# Reshaping an antibody interface on a glyoxalase

A phenylalanine on one strand of an Amycolatopsis glyoxalase is the landmark of this antibody-binding site, which also spans aspartates, arginines and a proline-containing loop. All structures and binding changes below come from a computer model, and none was observed experimentally.

Target sequence: MFLNSLDHYNIETDNLGSTVSFYRDVLGMTLGDRPALEVKGAWLCIAGHAVVHVNEVGENRVARTGPIDHVAFEAQDFEGLCRRLDELRIPYDTVDSRPRLPLRQVYVFDPNLIRLELNFRGD

Starting antibody Fv: VH: EVQLQESGPGLVKPGGSLSLSCAASGFTFSNQPMSWVRQTPERGLEWVAYITITGASYYAPSTVKGRFTVSRDNAKNTLYLQMNSLTSEDTAVYYCAAKLSTLDGIRVYWGQGTLVTVSS VL: DIQMTQSPASLSASVGDRVTITCRASENIRYYVAWYQQKPGKSPKLLVYNANKLAEGVPSRFSGSGSGTDFSLTISSLQPEDFATYYCQHHMLGPRTFGSGTKLEIK

In silico complex, binder last:
Amino acid sequence: MFLNSLDHYNIETDNLGSTVSFYRDVLGMTLGDRPALEVKGAWLCIAGHAVVHVNEVGENRVARTGPIDHVAFEAQDFEGLCRRLDELRIPYDTVDSRPRLPLRQVYVFDPNLIRLELNFRGD
Amino acid sequence: EVQLQESGPGLVKPGGSLSLSCAASGFTFSNQPMSWVRQTPERGLEWVAYITITGASYYAPSTVKGRFTVSRDNAKNTLYLQMNSLTSEDTAVYYCAAKLSTLDGIRVYWGQGTLVTVSS
Amino acid sequence: DIQMTQSPASLSASVGDRVTITCRASENIRYYVAWYQQKPGKSPKLLVYNANKLAEGVPSRFSGSGSGTDFSLTISSLQPEDFATYYCQHHMLGPRTFGSGTKLEIK
């Protein structure tokens, strides 16, 4: 087997501050130790691993969406996350597949209109 | 089968108040956000209020702000709309609605509607 | 607040005609538009969601298209039962604004 895991995805944004604030302050990620690079940016970490890389660019890339519809994370505490999103007035949708599947999902958009799927399987 | 039933029609004088309810059955009410939508011939369908599964509420900004309150009682499977300071512009058929999102797609269920008349 | 601008306000057509109704969102909503049909005295019925997905039981003569801000609903061969009012709605998370409606009258 050549692949071990999905390492990260990269965002090129004209709004670095809002993007960082969303992943850090709404989703609870932490800032990582990003190497000094010519382009401004940030790395957002889960459990010490930088799963989201962000680079600041001069134009908004959101309108150039490819065939990737969304990105998904494993998540925990479905009710707590919904409550936090409500407190912050951040819109979201929910899907409850129980009892057919032991799965609930939350969908949100980041500031770049990237659709995020949060999956709650043991919650 | 999914069913939504609004409370019966109301006649209210301008400046008055009215409370609507919507009884839900056939789905797990506590797992679904709920909406109130109203309709007049002149304005068509107009969303009024939206309440999340945790009870956070959102309101149409220009027509109902500060006068209407949406709430839910998950133990009774009932959605409520409290309407205060009513004017003739609030005369409409009021619907409750639920959007059920599944792996198989989206289904939207509506009540039959209830007429609210605000008239002297 | 995302506004939905729907046109035309009314439309007359004959059985068998192809008709198209348009809707423009004030902001990019990707593909998150729904279309509803409403007949007099009835609750609205979902026809299309996510711009181009037909709801359960909807005839294949209905189709939706568009992305970003510009969307349309097309009826490829108009039938007598299609006399109704049609509404677009954005459903990209949170509050869900409707278009003003299109009344379709059959000549």

HC and LC mark the antibody's heavy and light chains, each numbered sequentially. Every candidate was compared with the parent sequence, the best design up to that point.

## 1. HC Y58W and LC Y32F

HC Y58, in CDR-H2, rested against target R89. LC Y32, in CDR-L1, touched the landmark, target F109, and hydrogen-bonded to R115.

The candidate came out ahead in the prediction and became the parent sequence. HC W58 reached across target R89, I90 and P91, while LC F32 lay against F109 and R115 without the hydrogen bond. The larger indole probably covered the loop better, though neither replacement was tested alone.

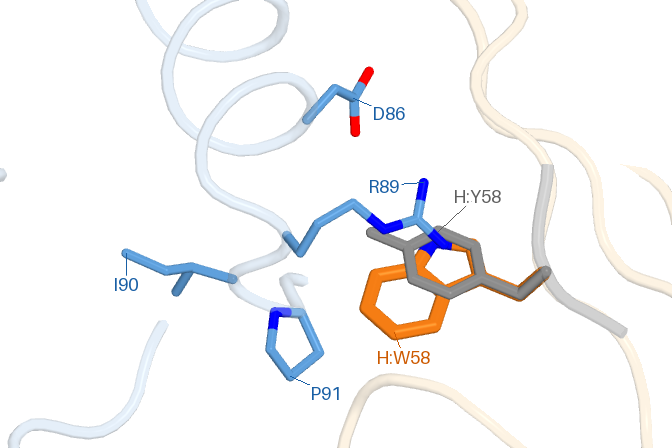
HC Y58W near target R89, I90 and P91, with the old side chain gray, the new one orange and target residues blue. Throughout, dashed lines are the polar contacts of just the one model drawn; the text goes by what most predictions agree on, which may be fewer bonds.

## 2. HC D104P and LC G94P

HC D104, in CDR-H3, formed a salt bridge with target R100, and LC G94, in CDR-L3, grazed target P91.

Predicted binding was unchanged, so the parent sequence stayed. LC P94 settled against target P91, and HC L103 gained a backbone hydrogen bond to R100. These gains may have offset losses that included the salt bridges of HC D104 and HC K99.

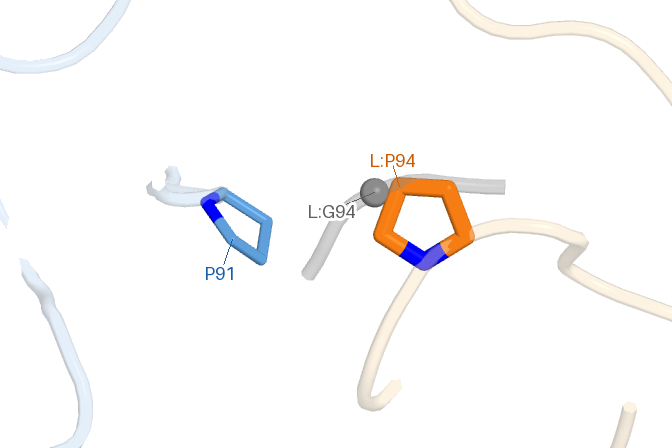
LC G94P beside target P91.

## 3. HC I53P and HC L103R

HC I53 touched target F78, on a helix. HC L103 lay against target S97 and L101, with a backbone hydrogen bond to S97.

The pair was predicted to impair binding greatly and was dropped. HC P53 met target Y92 instead of F78, HC R103 found no stable partner, and the salt bridge to R100 disappeared. Arginine plausibly suited this arginine-bearing loop poorly, but proline may also have distorted CDR-H2.

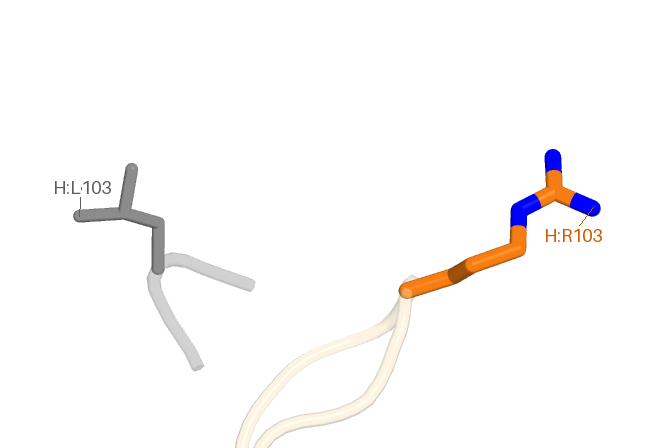
HC L103R, with the old binder overlaid on the new pose and no target residue near enough to draw.

## 4. HC T102V and LC N28Y

HC T102 only brushed target V95, D96 and S97, while LC N28 touched target L113.

The prediction came out level, and neither replacement was kept. HC V102 remained marginal, and LC Y28 moved to target R64. An aromatic ring can lie along an arginine, but here it seemingly just traded one contact for another.

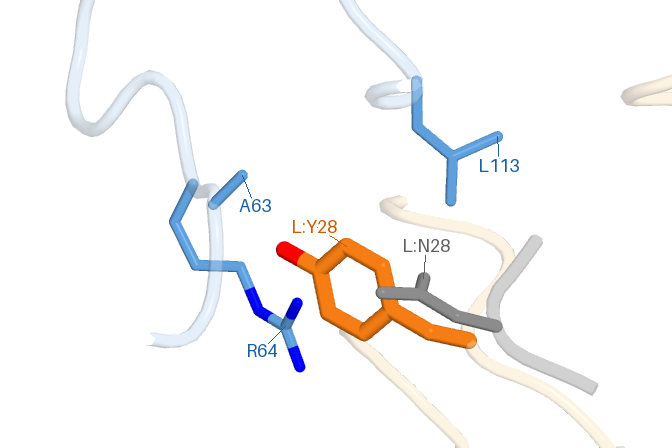
LC N28Y with target A63, R64 and L113.

## 5. HC K99V and HC L103I

HC K99 formed a salt bridge with target D93, and HC L103 contacted target S97 and L101.

The parent sequence remained, as predicted binding was about the same. HC I103 preserved the leucine's contacts, whereas HC V99 made no lasting ones. The lysine's bridge therefore looked dispensable, perhaps because LC R96 also paired with target D93.

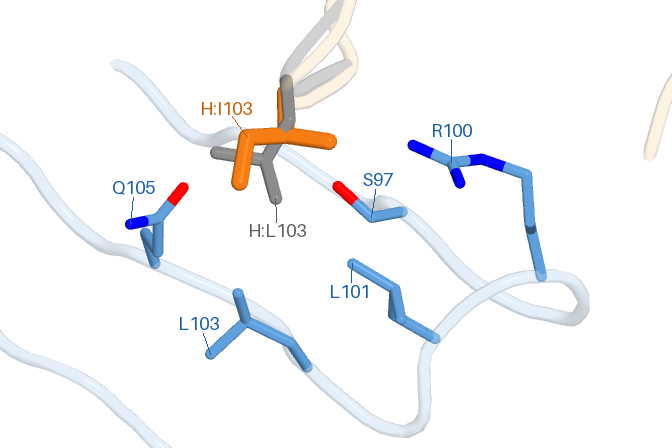
HC L103I near target S97, R100 and L101.

## 6. HC W58F, LC F32Y and LC L93F

HC W58 covered target R89 through P91, and LC F32 touched F109 and R115. LC L93 nestled among target P91, Y92, D93, V108 and F109.

This candidate was expected to be a weaker binder and was set aside. LC Y32 regained its hydrogen bond, but HC F58 reached only target R89, and LC F93 only P91 and F109. LC R96 also lost its bridge to target D93. The poorer fit around the proline loop probably outweighed the restored bond.

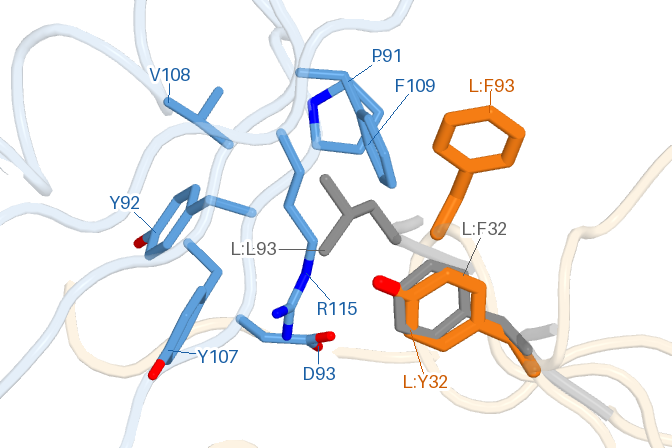
LC L93F and LC F32Y around target P91, D93, F109 and R115.

## 7. HC K99F and LC R30Y

HC K99 paired with target D93. LC R30 formed a salt bridge with target D69, hydrogen-bonded to the backbone of D69 and L113, and touched F109.

Predicted binding was reduced, and the candidate was discarded. HC F99 had no steady partner. LC Y30 bonded to the backbone of target A63 and L113 but abandoned D69. Since candidate 5 had tolerated losing the lysine, the missing arginine was the likelier cause, although phenylalanine's bulk could have contributed.

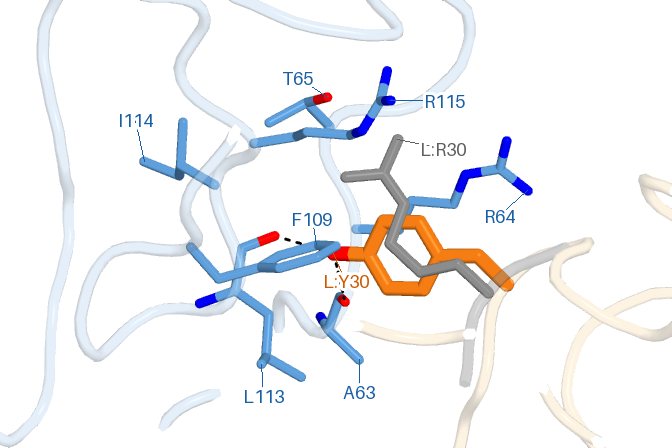
LC R30Y near target A63, F109 and L113.

## 8. HC T52I, HC S57G and HC D104N

HC T52 hydrogen-bonded to target D86, HC S57 made a backbone hydrogen bond to R89, and HC D104 paired with R100.

The candidate fell far behind in the prediction and was not kept. It could not be placed reliably on the target, so contacts cannot explain the result. Isoleucine lacks the hydroxyl that suited target D86, and glycine may have loosened CDR-H2, but both ideas remain conjecture.

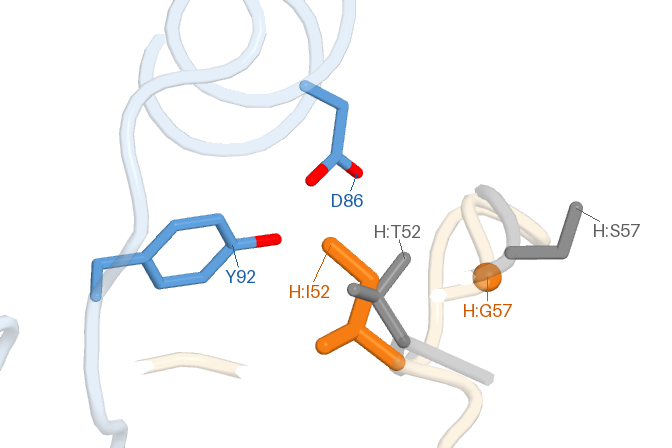
HC T52I and HC S57G near target D86 and Y92, with the variant overlaid on the earlier design's pose.

## 9. HC S101R, LC N28Q and LC F32M

HC S101 touched target V95 and shared a backbone hydrogen bond with D96. LC N28 met target L113, and LC F32 met F109 and R115.

These replacements were predicted to leave binding much as it was, and none was retained. HC R101 gained a salt bridge to target D93 but lost the backbone bond and approached the like-charged R115, effects that may have cancelled. LC Q28 added target A63, while LC M32 kept only F109.

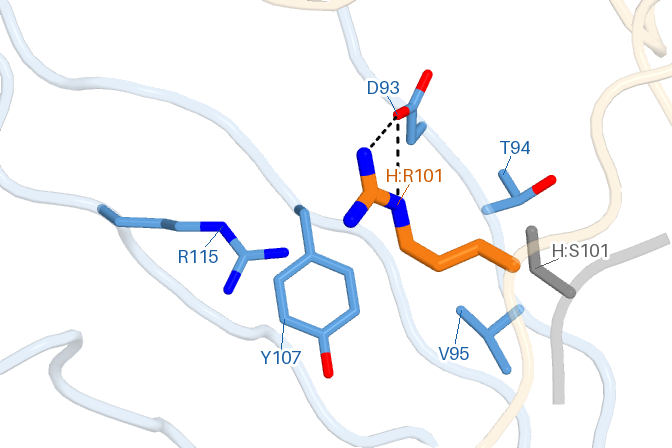
HC S101R among target D93, V95 and R115.

## 10. HC T54D and HC S101T

HC T54 lay against target C82 and R83 and hydrogen-bonded to D86. HC S101 contacted target V95 and D96.

The pair came out behind in the prediction, leaving the parent sequence in place. HC D54 put a negative charge beside target D86, probably turning attraction into repulsion. HC T101 kept target V95 but lost the backbone bond to D96.

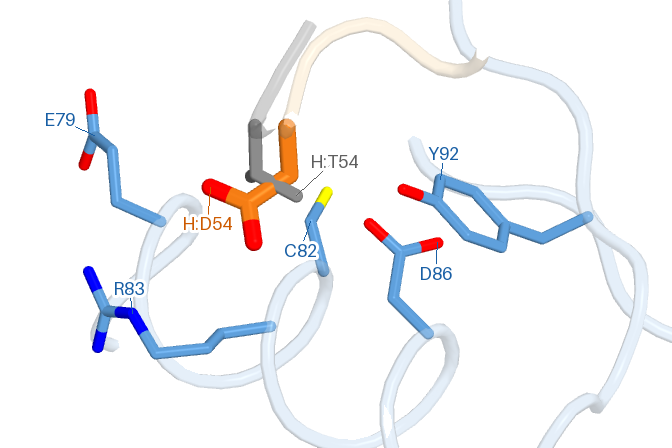
HC T54D beside target C82, R83 and D86.

## 11. LC N28Y and LC G94P

LC N28 touched target L113, and LC G94 made only glancing contact with P91.

Predicted binding was improved, and this became the parent sequence. LC Y28 lay against target R64 and LC P94 against P91, while HC K99 lost its salt bridge. Both replacements had appeared in neutral candidates with other partners, so modest packing gains may have added up here or been masked earlier.

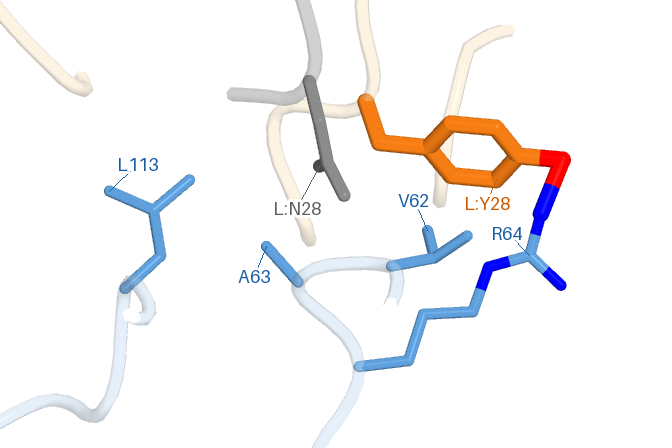
LC N28Y near target R64 and L113.

## 12. HC S101R, HC D104F and LC F32S

HC S101 contacted target V95 and D96, HC D104 paired with R100, and LC F32 rested against F109 and R115.

A much weaker binder was expected, and the candidate was rejected. HC R101 touched only target V95, and neither HC F104 nor LC S32 held a contact. LC L93 also lost target F109. Methionine had been tolerated at LC 32, so serine may have been too small and polar, though the other replacements could share the blame.

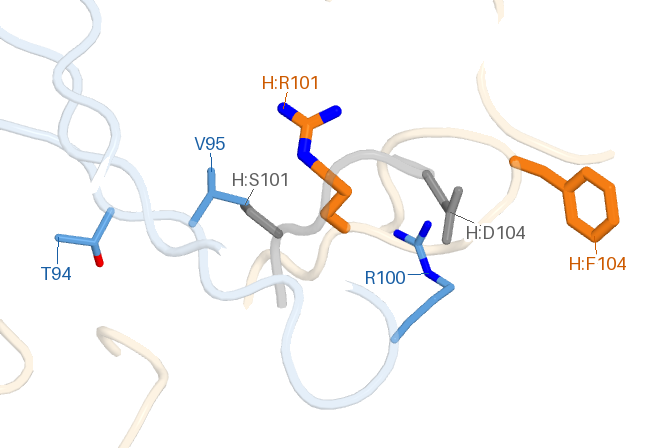
HC S101R and HC D104F near target T94, V95 and R100.

## 13. HC P33F, HC I53L and HC D104P

HC P33, in CDR-H1, scarcely reached target T94. HC I53 touched target F78, and HC D104 paired with R100.

The combination was predicted to improve binding and became the parent sequence. HC F33 lay against target Y92 and T94, HC L53 retained F78, and HC P104 gave up the salt bridge. The ring plausibly filled space that proline had left empty, but its contribution was not isolated.

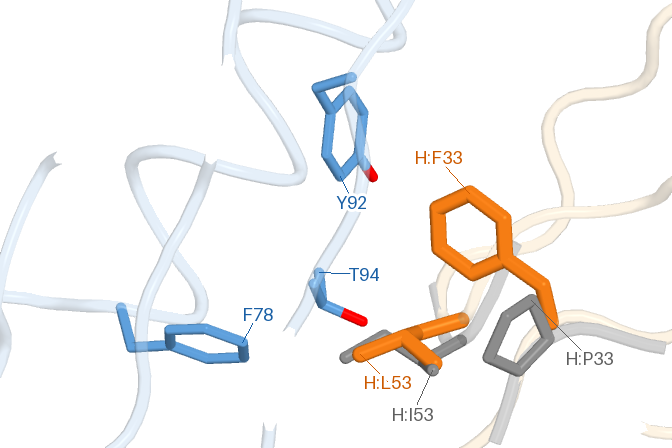
HC P33F and HC I53L with target F78, Y92 and T94.

## 14. HC F33Y and LC Y28K

HC F33 contacted target Y92 and T94, and LC Y28 lay along R64.

The candidate came out behind in the prediction and was dropped. HC Y33 hydrogen-bonded to the backbone of target Y92 but lost T94, and HC L53 slipped off F78. LC K28 made no stable contact, possibly repelled by target R64. The new polar interactions, including a salt bridge from LC R30 to target D69, apparently did not repay the lost packing.

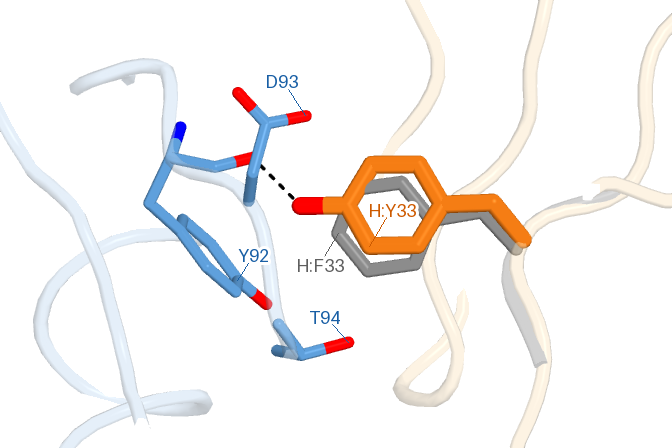
HC F33Y beside target Y92, D93 and T94.

## What the predictions favor

Candidate 13 was the best overall, with a confidently modelled interface and predicted binding far better than at the start. It carried HC P33F, I53L, Y58W and D104P, with LC N28Y, Y32F and G94P.

Final sequence: VH: EVQLQESGPGLVKPGGSLSLSCAASGFTFSNQFMSWVRQTPERGLEWVAYITLTGASWYAPSTVKGRFTVSRDNAKNTLYLQMNSLTSEDTAVYYCAAKLSTLPGIRVYWGQGTLVTVSS VL: DIQMTQSPASLSASVGDRVTITCRASEYIRYFVAWYQQKPGKSPKLLVYNANKLAEGVPSRFSGSGSGTDFSLTISSLQPEDFATYYCQHHMLPPRTFGSGTKLEIK

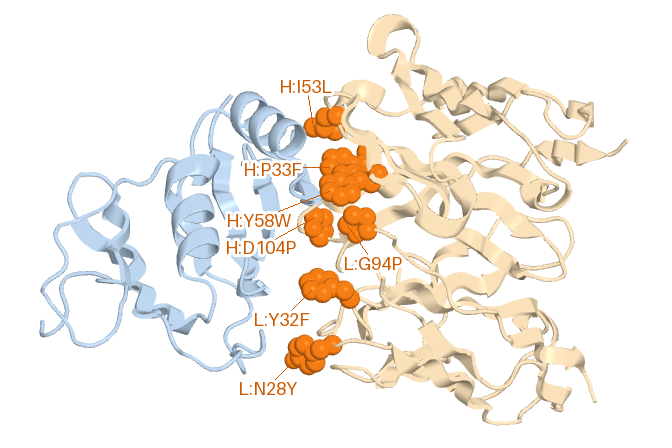
The final complex, with the target pale blue, the binder pale orange and side chains that differ from the start as orange spheres.

The predictions favored well-fitted nonpolar coverage of target R89 through T94 and F109, supplied by HC F33 and W58 and by LC F32, L93 and P94. Aliphatic side chains suited HC 53, facing target F78, and HC 103, facing L101. Tyrosine suited LC 28, against target R64.

The polar contacts worth preserving were HC T52 and T54 with target D86, HC S101 with the D96 backbone, LC R30 and Y31 with D69, and LC R96 with D93. The salt bridges from HC 99 and 104 appeared expendable.

The predictions argued against an acid beside target D86, positive charges at HC 103 or LC 28, a small polar residue at LC 32, and extra bulk at LC 93. Because replacements always came in groups, these position-by-position preferences remain inferences.